# Mutations in a minibinder against ribonuclease P protein

The target is the protein component of ribonuclease P from Alphaproteobacteria.

Target sequence: MAERDTHTHEKAAPDTSEAAFPHGRPMPVTLRKRKDFLAAARARRQPAGSMLVQARRRDDDDPTIRVGFTCSKKVGNAVARNRAKRRLREVARLSLQGLGRPGWDYVLIGRRDETAARPFELLREDFETALRKIHAPRKPRT

Starting binder: QEIELSDEQETVLFLITLMIEEIKDRGGNPEKIRRLEEIEEKVKNSGNANADLREAFKIFDEP

Folding the sequences together gives this model.
């Protein structure tokens, strides 16, 4: 009564390589530990006009993208610093989905006048330009 | 003459502050802290904050 069948039935799997990252990529996880911020600071630093971006490839087995946010004390009191961090967090949320790389840590560092005052779209363009520079292949120059 | 700090200098000073806080939380080597504080002063007067940051990390990494 039970049926068993191990005869081959092969089906072509659909090609899913075209659906690369945007729909299945996990959300970035927030960095919180001083050691992780310091590790990112040892690696690549990329000025971006309105912010400084640090980026580090972890070379571990975790594909998670992680992102941290900080501001200098010169940004102002805790309310002002939290406002600047909220703007940077939103920029990172929007831009890392497409431009972030798995297994990388990023830190966005706010500046006193630029992070708070710059129109949001220009703030985002600064970060995206920095990401493209960070991940661009290095080319020889004459 | 008084020198206005650049955003990069402020960032490096912040990172050195994190190093000092980490050392203090681990039972702190006071000599390392003093040397890092000397680098903070150098950063305030230096046009090469990146080199100062690298020096600070060398101190921080000492056993």
């Amino acid at each position: 009564m039970a049926e068993r069948d191990t005869h081959t039935h092969e089906k072509a799997a659909p090609d899913t390589s075209e659906a690369a990252f945007p729909h299945g990529r996990p959300m970035p996880v927030t960095l919180r530990k001083r050691k992780d911020f310091l590790a990112a600071a040892r690696a690549r630093r990329q000025p971006a006009g309105s912010m400084l971006v640090q980026a580090r490839r972890r070379d571990d087995d975790d594909p998670t993208i992680r992102v941290g946010f900080t501001c200098s004390k010169k940004v102002g009191n805790a309310v002002a610093r939290n406002r600047a961090k909220r703007r940077l967090r939103e920029v990172a949320r929007l831009s890392l989905q497409g431009l972030g790389r798995p297994g990388w840590d990023y830190v966005l560092i706010g500046r006193r006048d630029e992070t708070a005052a710059r129109p949001f779209e220009l703030l985002r363009e600064d970060f995206e330009t920095a990401l493209r520079k960070i991940h661009a292949p290095r080319k020889p120059r004459t | 003459q008084e020198i206005e700090l650049s955003d990069e200098q402020e960032t490096v000073l912040f990172l050195i502050t994190l190093m000092i806080e980490e050392i203090k939380d681990r039972g702190g080597n006071p000599e390392k802290i003093r040397r890092l504080e000397e680098i903070e002063e150098k950063v305030k007067n230096s046009g090469n904050a990146n080199a100062d940051l690298r020096e600070a990390f060398k101190i921080f990494d000492e056993p």

All structures and outcomes here are computed predictions, and none has been checked by experiment.

1. With F57V and F60Y in the binder's third helix, predicted affinity falls sharply from the starting design, which remains the baseline. Originally, F57 rests against target L38, A41 and R42, and F60 also meets target L38. The variant cannot be placed reliably, so its contacts are unknown. Disrupted aromatic packing on this target helix is a likely cause, though the two mutations cannot be judged separately.

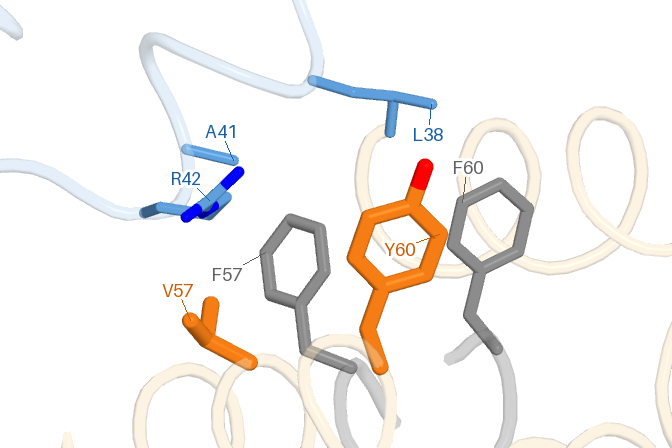
F57V and F60Y near target L38, A41 and R42, with old side chains gray, new ones orange and target residues blue. These views use one predicted model apiece and draw its polar contacts as dashes; only those that persist from model to model count as bonds in the text.

2. E10N with D61V ranks far worse. In the baseline, binder E10 hydrogen-bonds to target S72 and lies against target K74, while binder D61 forms a salt bridge with target R42. No dependable binding arrangement emerges for the variant. Both mutations remove negative charge beside basic target residues, which may explain the loss.

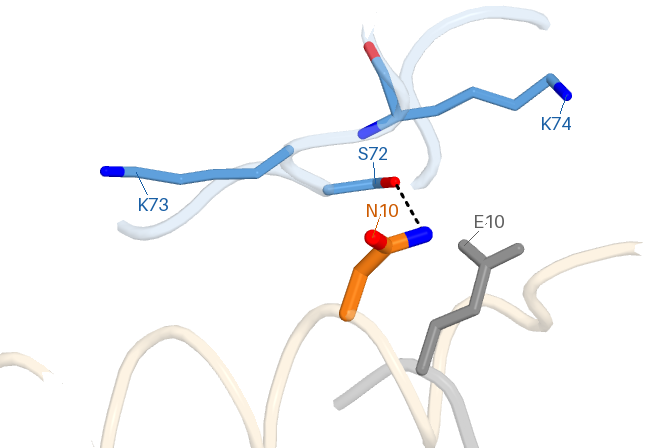
E10N beside target S72, K73 and K74.

3. L15S and M19Y, in the binder's first helix, bring a large predicted loss. L15 originally covers target A41 and M19 meets target L38, but the variant's position on the target is uncertain. Serine offers little nonpolar surface and tyrosine is bulkier and stiffer than methionine, so either could suit this hydrophobic patch poorly.

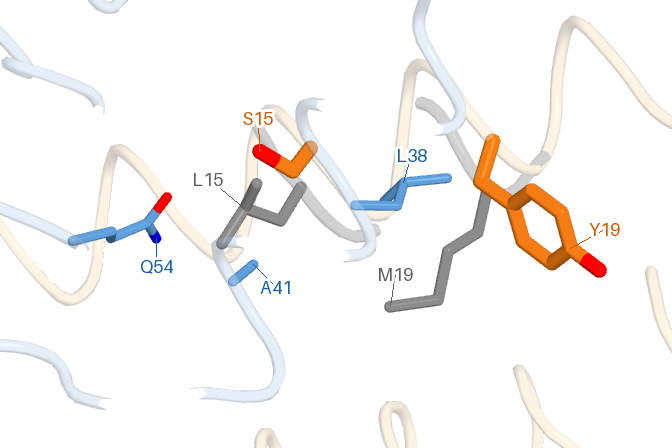
L15S and M19Y, overlaid on the baseline pose, with target L38, A41 and Q54.

4. Predicted affinity rises with L15T and N50Q, and both mutations enter the baseline. T15 keeps the contact with target A41, plausibly through its methyl group, and the longer Q50 preserves the hydrogen bond to target R45. Elsewhere, binder F57 loses its packing against target L38. These contacts do not explain the gain, and neither mutation can be credited alone.

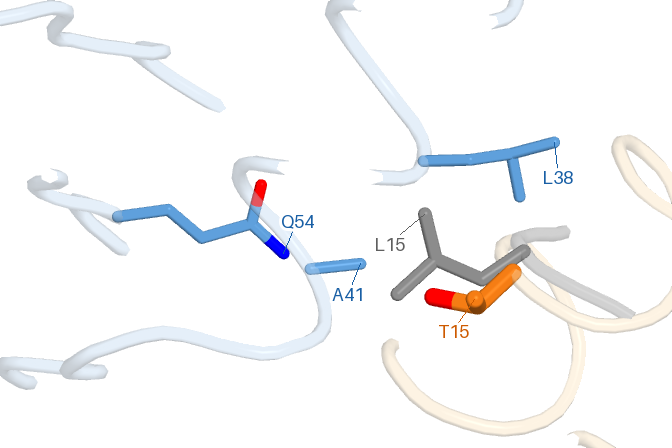
L15T with target L38, A41 and Q54.

5. Under T11A and D61Q, the modelled interface deteriorates greatly. Binder T11 lightly contacts target strand residues L52, Q54 and I109, whereas alanine only brushes L52. Neutral Q61 grazes target R42 where D61 makes a salt bridge. A new salt bridge from binder E8 to target R45 apparently fails to compensate.

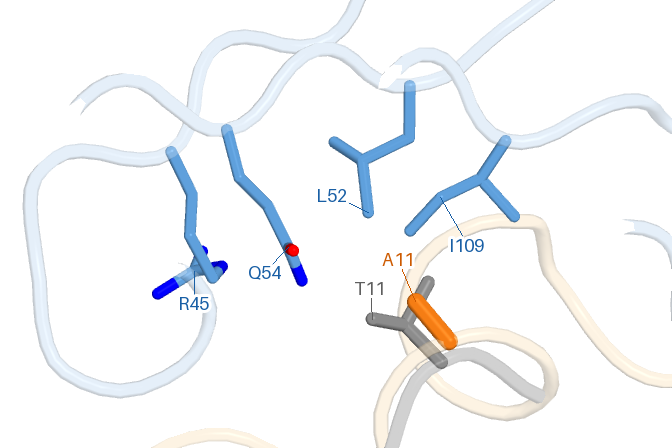
T11A among target R45, L52, Q54 and I109.

6. F14M with T17D gives a predicted gain, and the pair joins L15T and N50Q in the baseline. F14 lies against target T70, while M14 sits against target C71 and S72. T17 has no persistent partner, and D17 just reaches target K73. Flexible methionine may fit the end of this target strand better, and aspartate may benefit from the nearby positive charge, but their contributions are not separated.

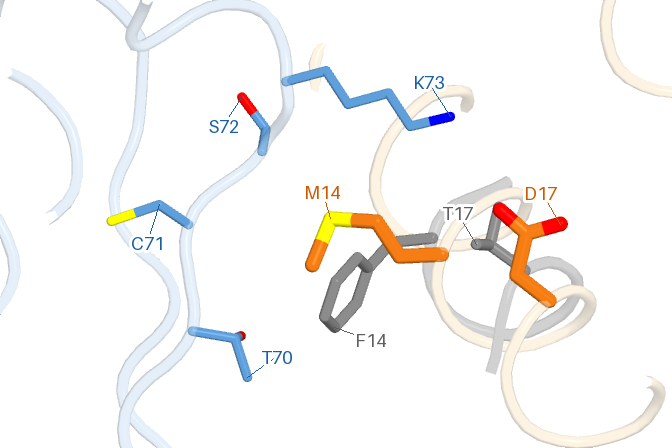
F14M and T17D alongside target T70, C71, S72 and K73.

7. Predicted binding is weaker with E10K and E21Y, so the baseline stands. Binder E10 rests against target K74, whereas K10 only skims target S72 and K74. Y21 keeps the packing that E21 has with target R34. Both mutations remove an acid next to a basic residue, and the lysine may add repulsion.

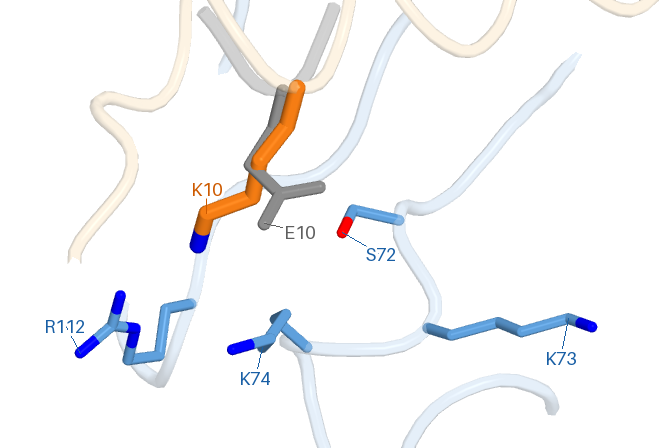
E10K near target S72, K73, K74 and R112.

8. D7Q and F60Q produce a steep fall in predicted affinity. Q7 still lies against target R111 but lacks the salt bridge of D7. Q60 exchanges phenylalanine's packing against target L38 for faint contact with target L38 and R42. Binder M19 settles onto target L38, but binder E22 loses its salt bridge to target R34 and binder F57 leaves target A41. Lost charge pairing and looser hydrophobic packing could both contribute.

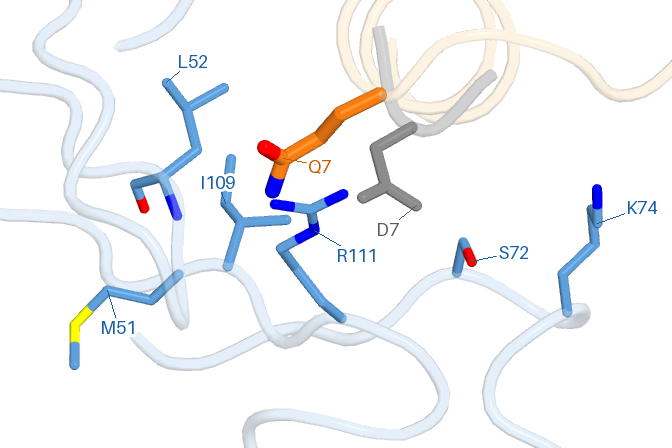
D7Q with target M51, L52, S72, K74, I109 and R111.

9. The E4V and E10D variant ranks worse. E4, in a binder loop, forms a salt bridge with target R112, while valine finds no lasting contact. D10 makes a salt bridge with target K74 in place of glutamate's packing. The new pairing seems insufficient to offset the lost loop contact, the shorter side chain at position 10, or both.

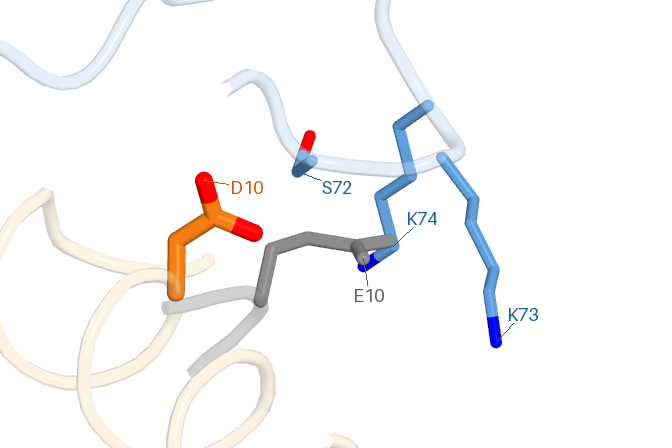
E10D next to target S72, K73 and K74.

10. F57W with D61L yields a predicted loss. In the current baseline, F57 spans target L38, A41 and R42, and the larger tryptophan keeps L38 and R42 but misses A41. L61 makes only glancing contact with target R42 and cannot replace aspartate's salt bridge. Although binder E22 gains packing against target L38, extra hydrophobic bulk seems a poor substitute for the original fit and charge.

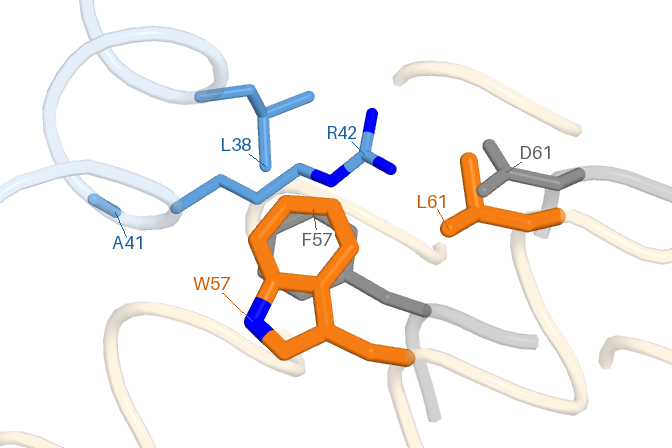
F57W and D61L facing target L38, A41 and R42.

11. With D7E and M19Y, predicted binding is much weaker. In the baseline, D7 lies against target R111 and forms a salt bridge with it, while M19 only grazes target L38. The variant's placement is too uncertain to read contacts from. M19Y also appears in the large loss of trial 3, which casts suspicion on tyrosine, but the longer acid at position 7 could be disruptive too.

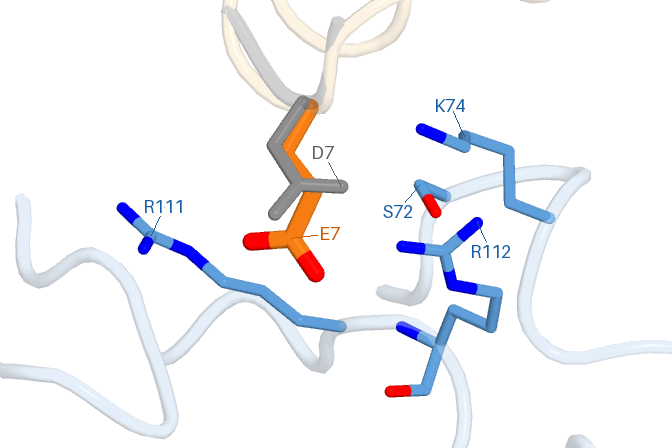
D7E, superimposed on the baseline pose, with target S72, K74, R111 and R112.

12. The modelled interface deteriorates markedly with T11S and E21W. T11 sits against target L52 in this baseline, whereas serine, lacking the methyl group, only brushes target L52 and Q54. W21 stays against target R34 without glutamate's charge, and binder L18 gains contact with target F37. Together with trial 5, this suggests that shrinking position 11 is costly, although neither trial isolates it.

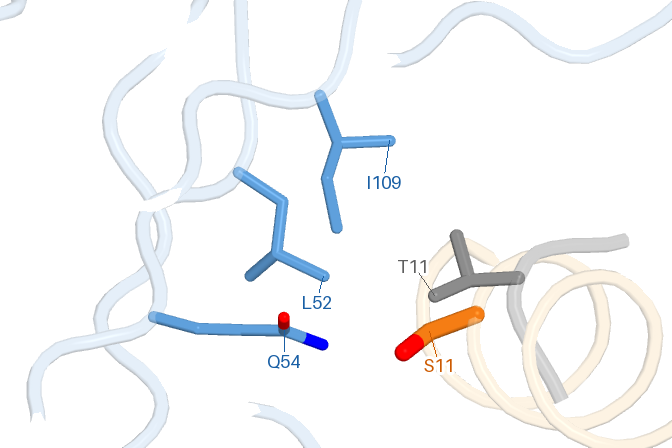
T11S beside target L52, Q54 and I109.

13. Predicted affinity falls with E21K and E22F. K21 remains against target R34, now placing like charges together. F22 spreads across target R34, K35 and L38 but gives up the salt bridge of E22 to R34, and binder L18 again picks up target F37. Broader packing apparently does not repay the lost charge complementarity.

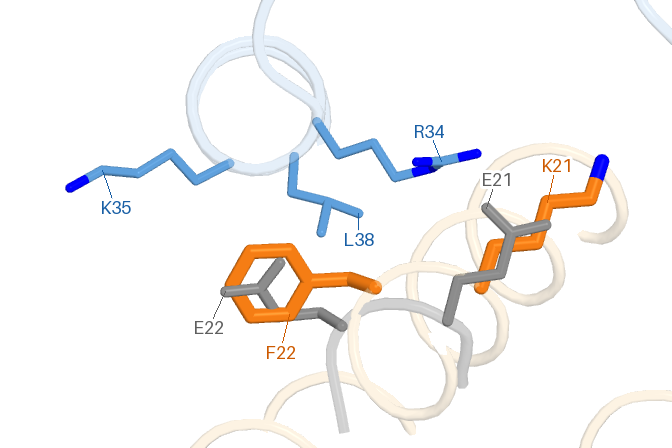
E21K and E22F with target R34, K35 and L38.

14. E8D and F57Q together rank far worse. D8 forms a salt bridge with target R45, where E8 simply lies alongside it. Q57 keeps target R42 but loses the contacts of phenylalanine with target L38 and A41. Uncovering that nonpolar patch is the more plausible cause, though a cost from E8D cannot be excluded.

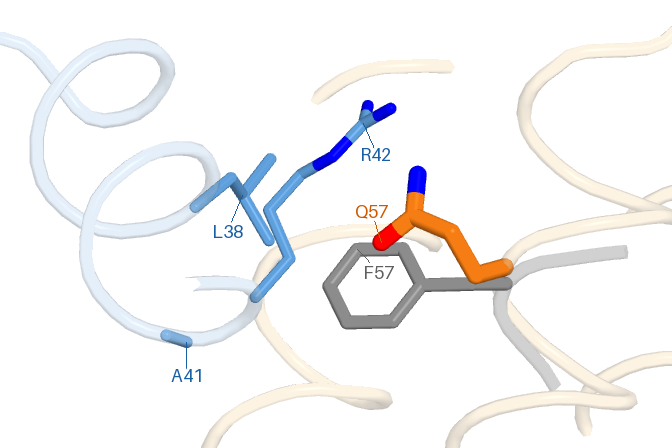
F57Q opposite target L38, A41 and R42.

15. A large predicted loss follows E21G and E22Q. Glycine retains only a trace of the contact between E21 and target R34. Q22 lies against target K35 and L38, abandoning both the packing and the salt bridge of E22 with target R34. Binder T15 also loses target A41. The weakened hold on the arginine probably matters, and glycine may also destabilize the binder's helix.

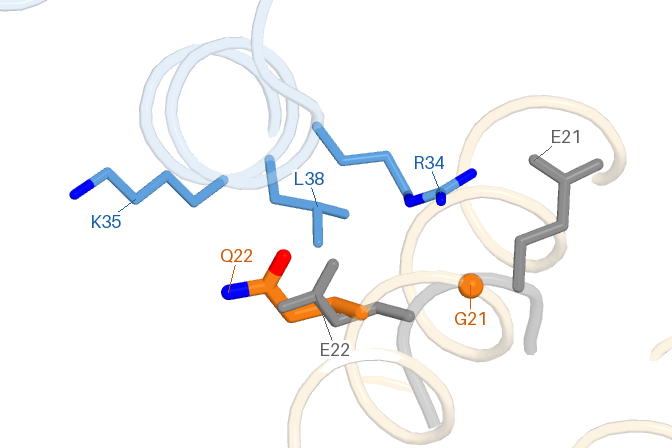
E21G and E22Q near target R34, K35 and L38.

16. With S6E and Q50E, the modelled interface deteriorates. Binder loop residue S6 has no stable partner, and E6 gains a salt bridge to target K74. However, E50 hardly reaches target R45, against which Q50 rests, and binder R26 comes close to the like-charged target K35. Either change might outweigh the new bridge, so added acids are not automatically helpful on this basic surface.

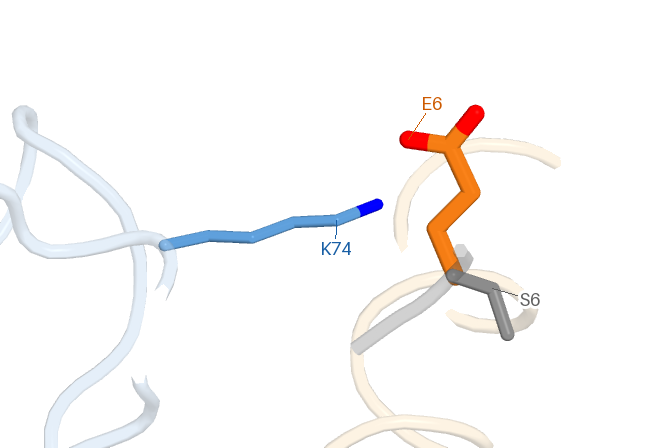
S6E and target K74.

17. Predicted binding is far weaker with E22A and F57Y. A22 still meets target R34 but cannot form glutamate's salt bridge. Y57 hydrogen-bonds to the backbone of target L38 and stays against target R42, yet lacks phenylalanine's packing with target L38 and A41. Binder M19 gains contact with target L38. The new interactions appear to be worth less than those they replace.

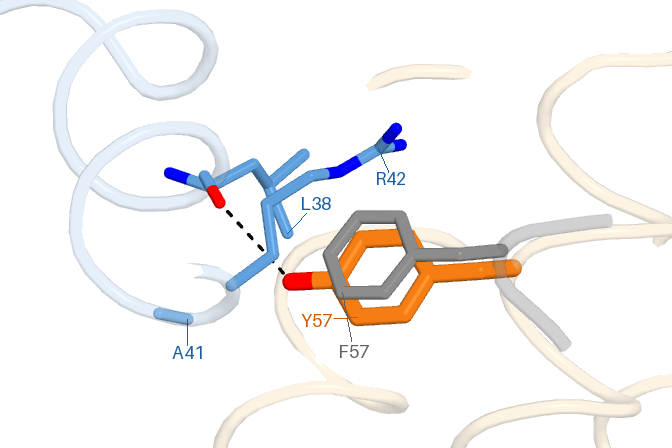
F57Y with target L38, A41 and R42.

The best design is the baseline from trial 6, which carries F14M, L15T, T17D and N50Q. It ranks far better than the start, and its interface is predicted with confidence.

Final binder: QEIELSDEQETVLMTIDLMIEEIKDRGGNPEKIRRLEEIEEKVKNSGNAQADLREAFKIFDEP

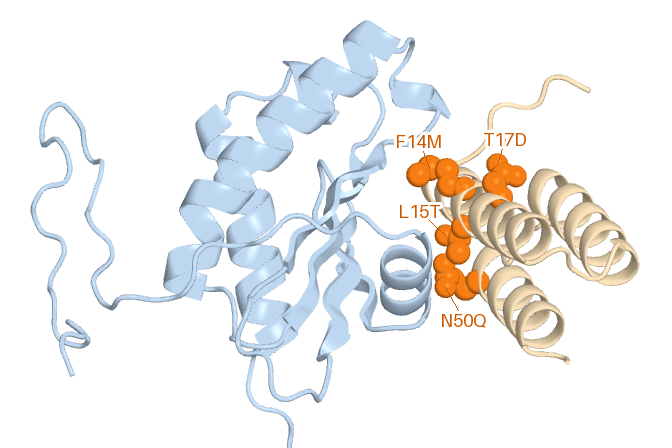
The final complex, with the target pale blue, the binder pale orange and side chains that differ from the start as orange spheres.

The predictions favor a binder with a nonpolar center bordered by well-placed acids. Because every trial pairs mutations, preferences at single positions remain inferences. In the center, binder L18, F57 and F60 cover target L38, and binder T15 and F57 cover target A41. Phenylalanine looks best at position 57, since variants with valine, tryptophan, glutamine or tyrosine all rank worse. Along the target's strands, the favored design has threonine at binder position 11 against target L52, methionine at 14 against target C71 and the adjoining S72, and glutamine at 50 against target R45.

Around that center, the predictions favor salt bridges from binder E4 to target R112, binder D7 to target R111, binder E22 and D25 to target R34, and binder D61 to target R42. Binder E8, E10, D17 and E21 place further acids beside target R45, K74, K73 and R34, respectively. The changes to avoid are neutralizing or reversing the interface acids, shrinking position 11, putting serine at 15 or tyrosine at 19, and replacing the phenylalanines at 57 and 60, even when the variant gains a contact elsewhere.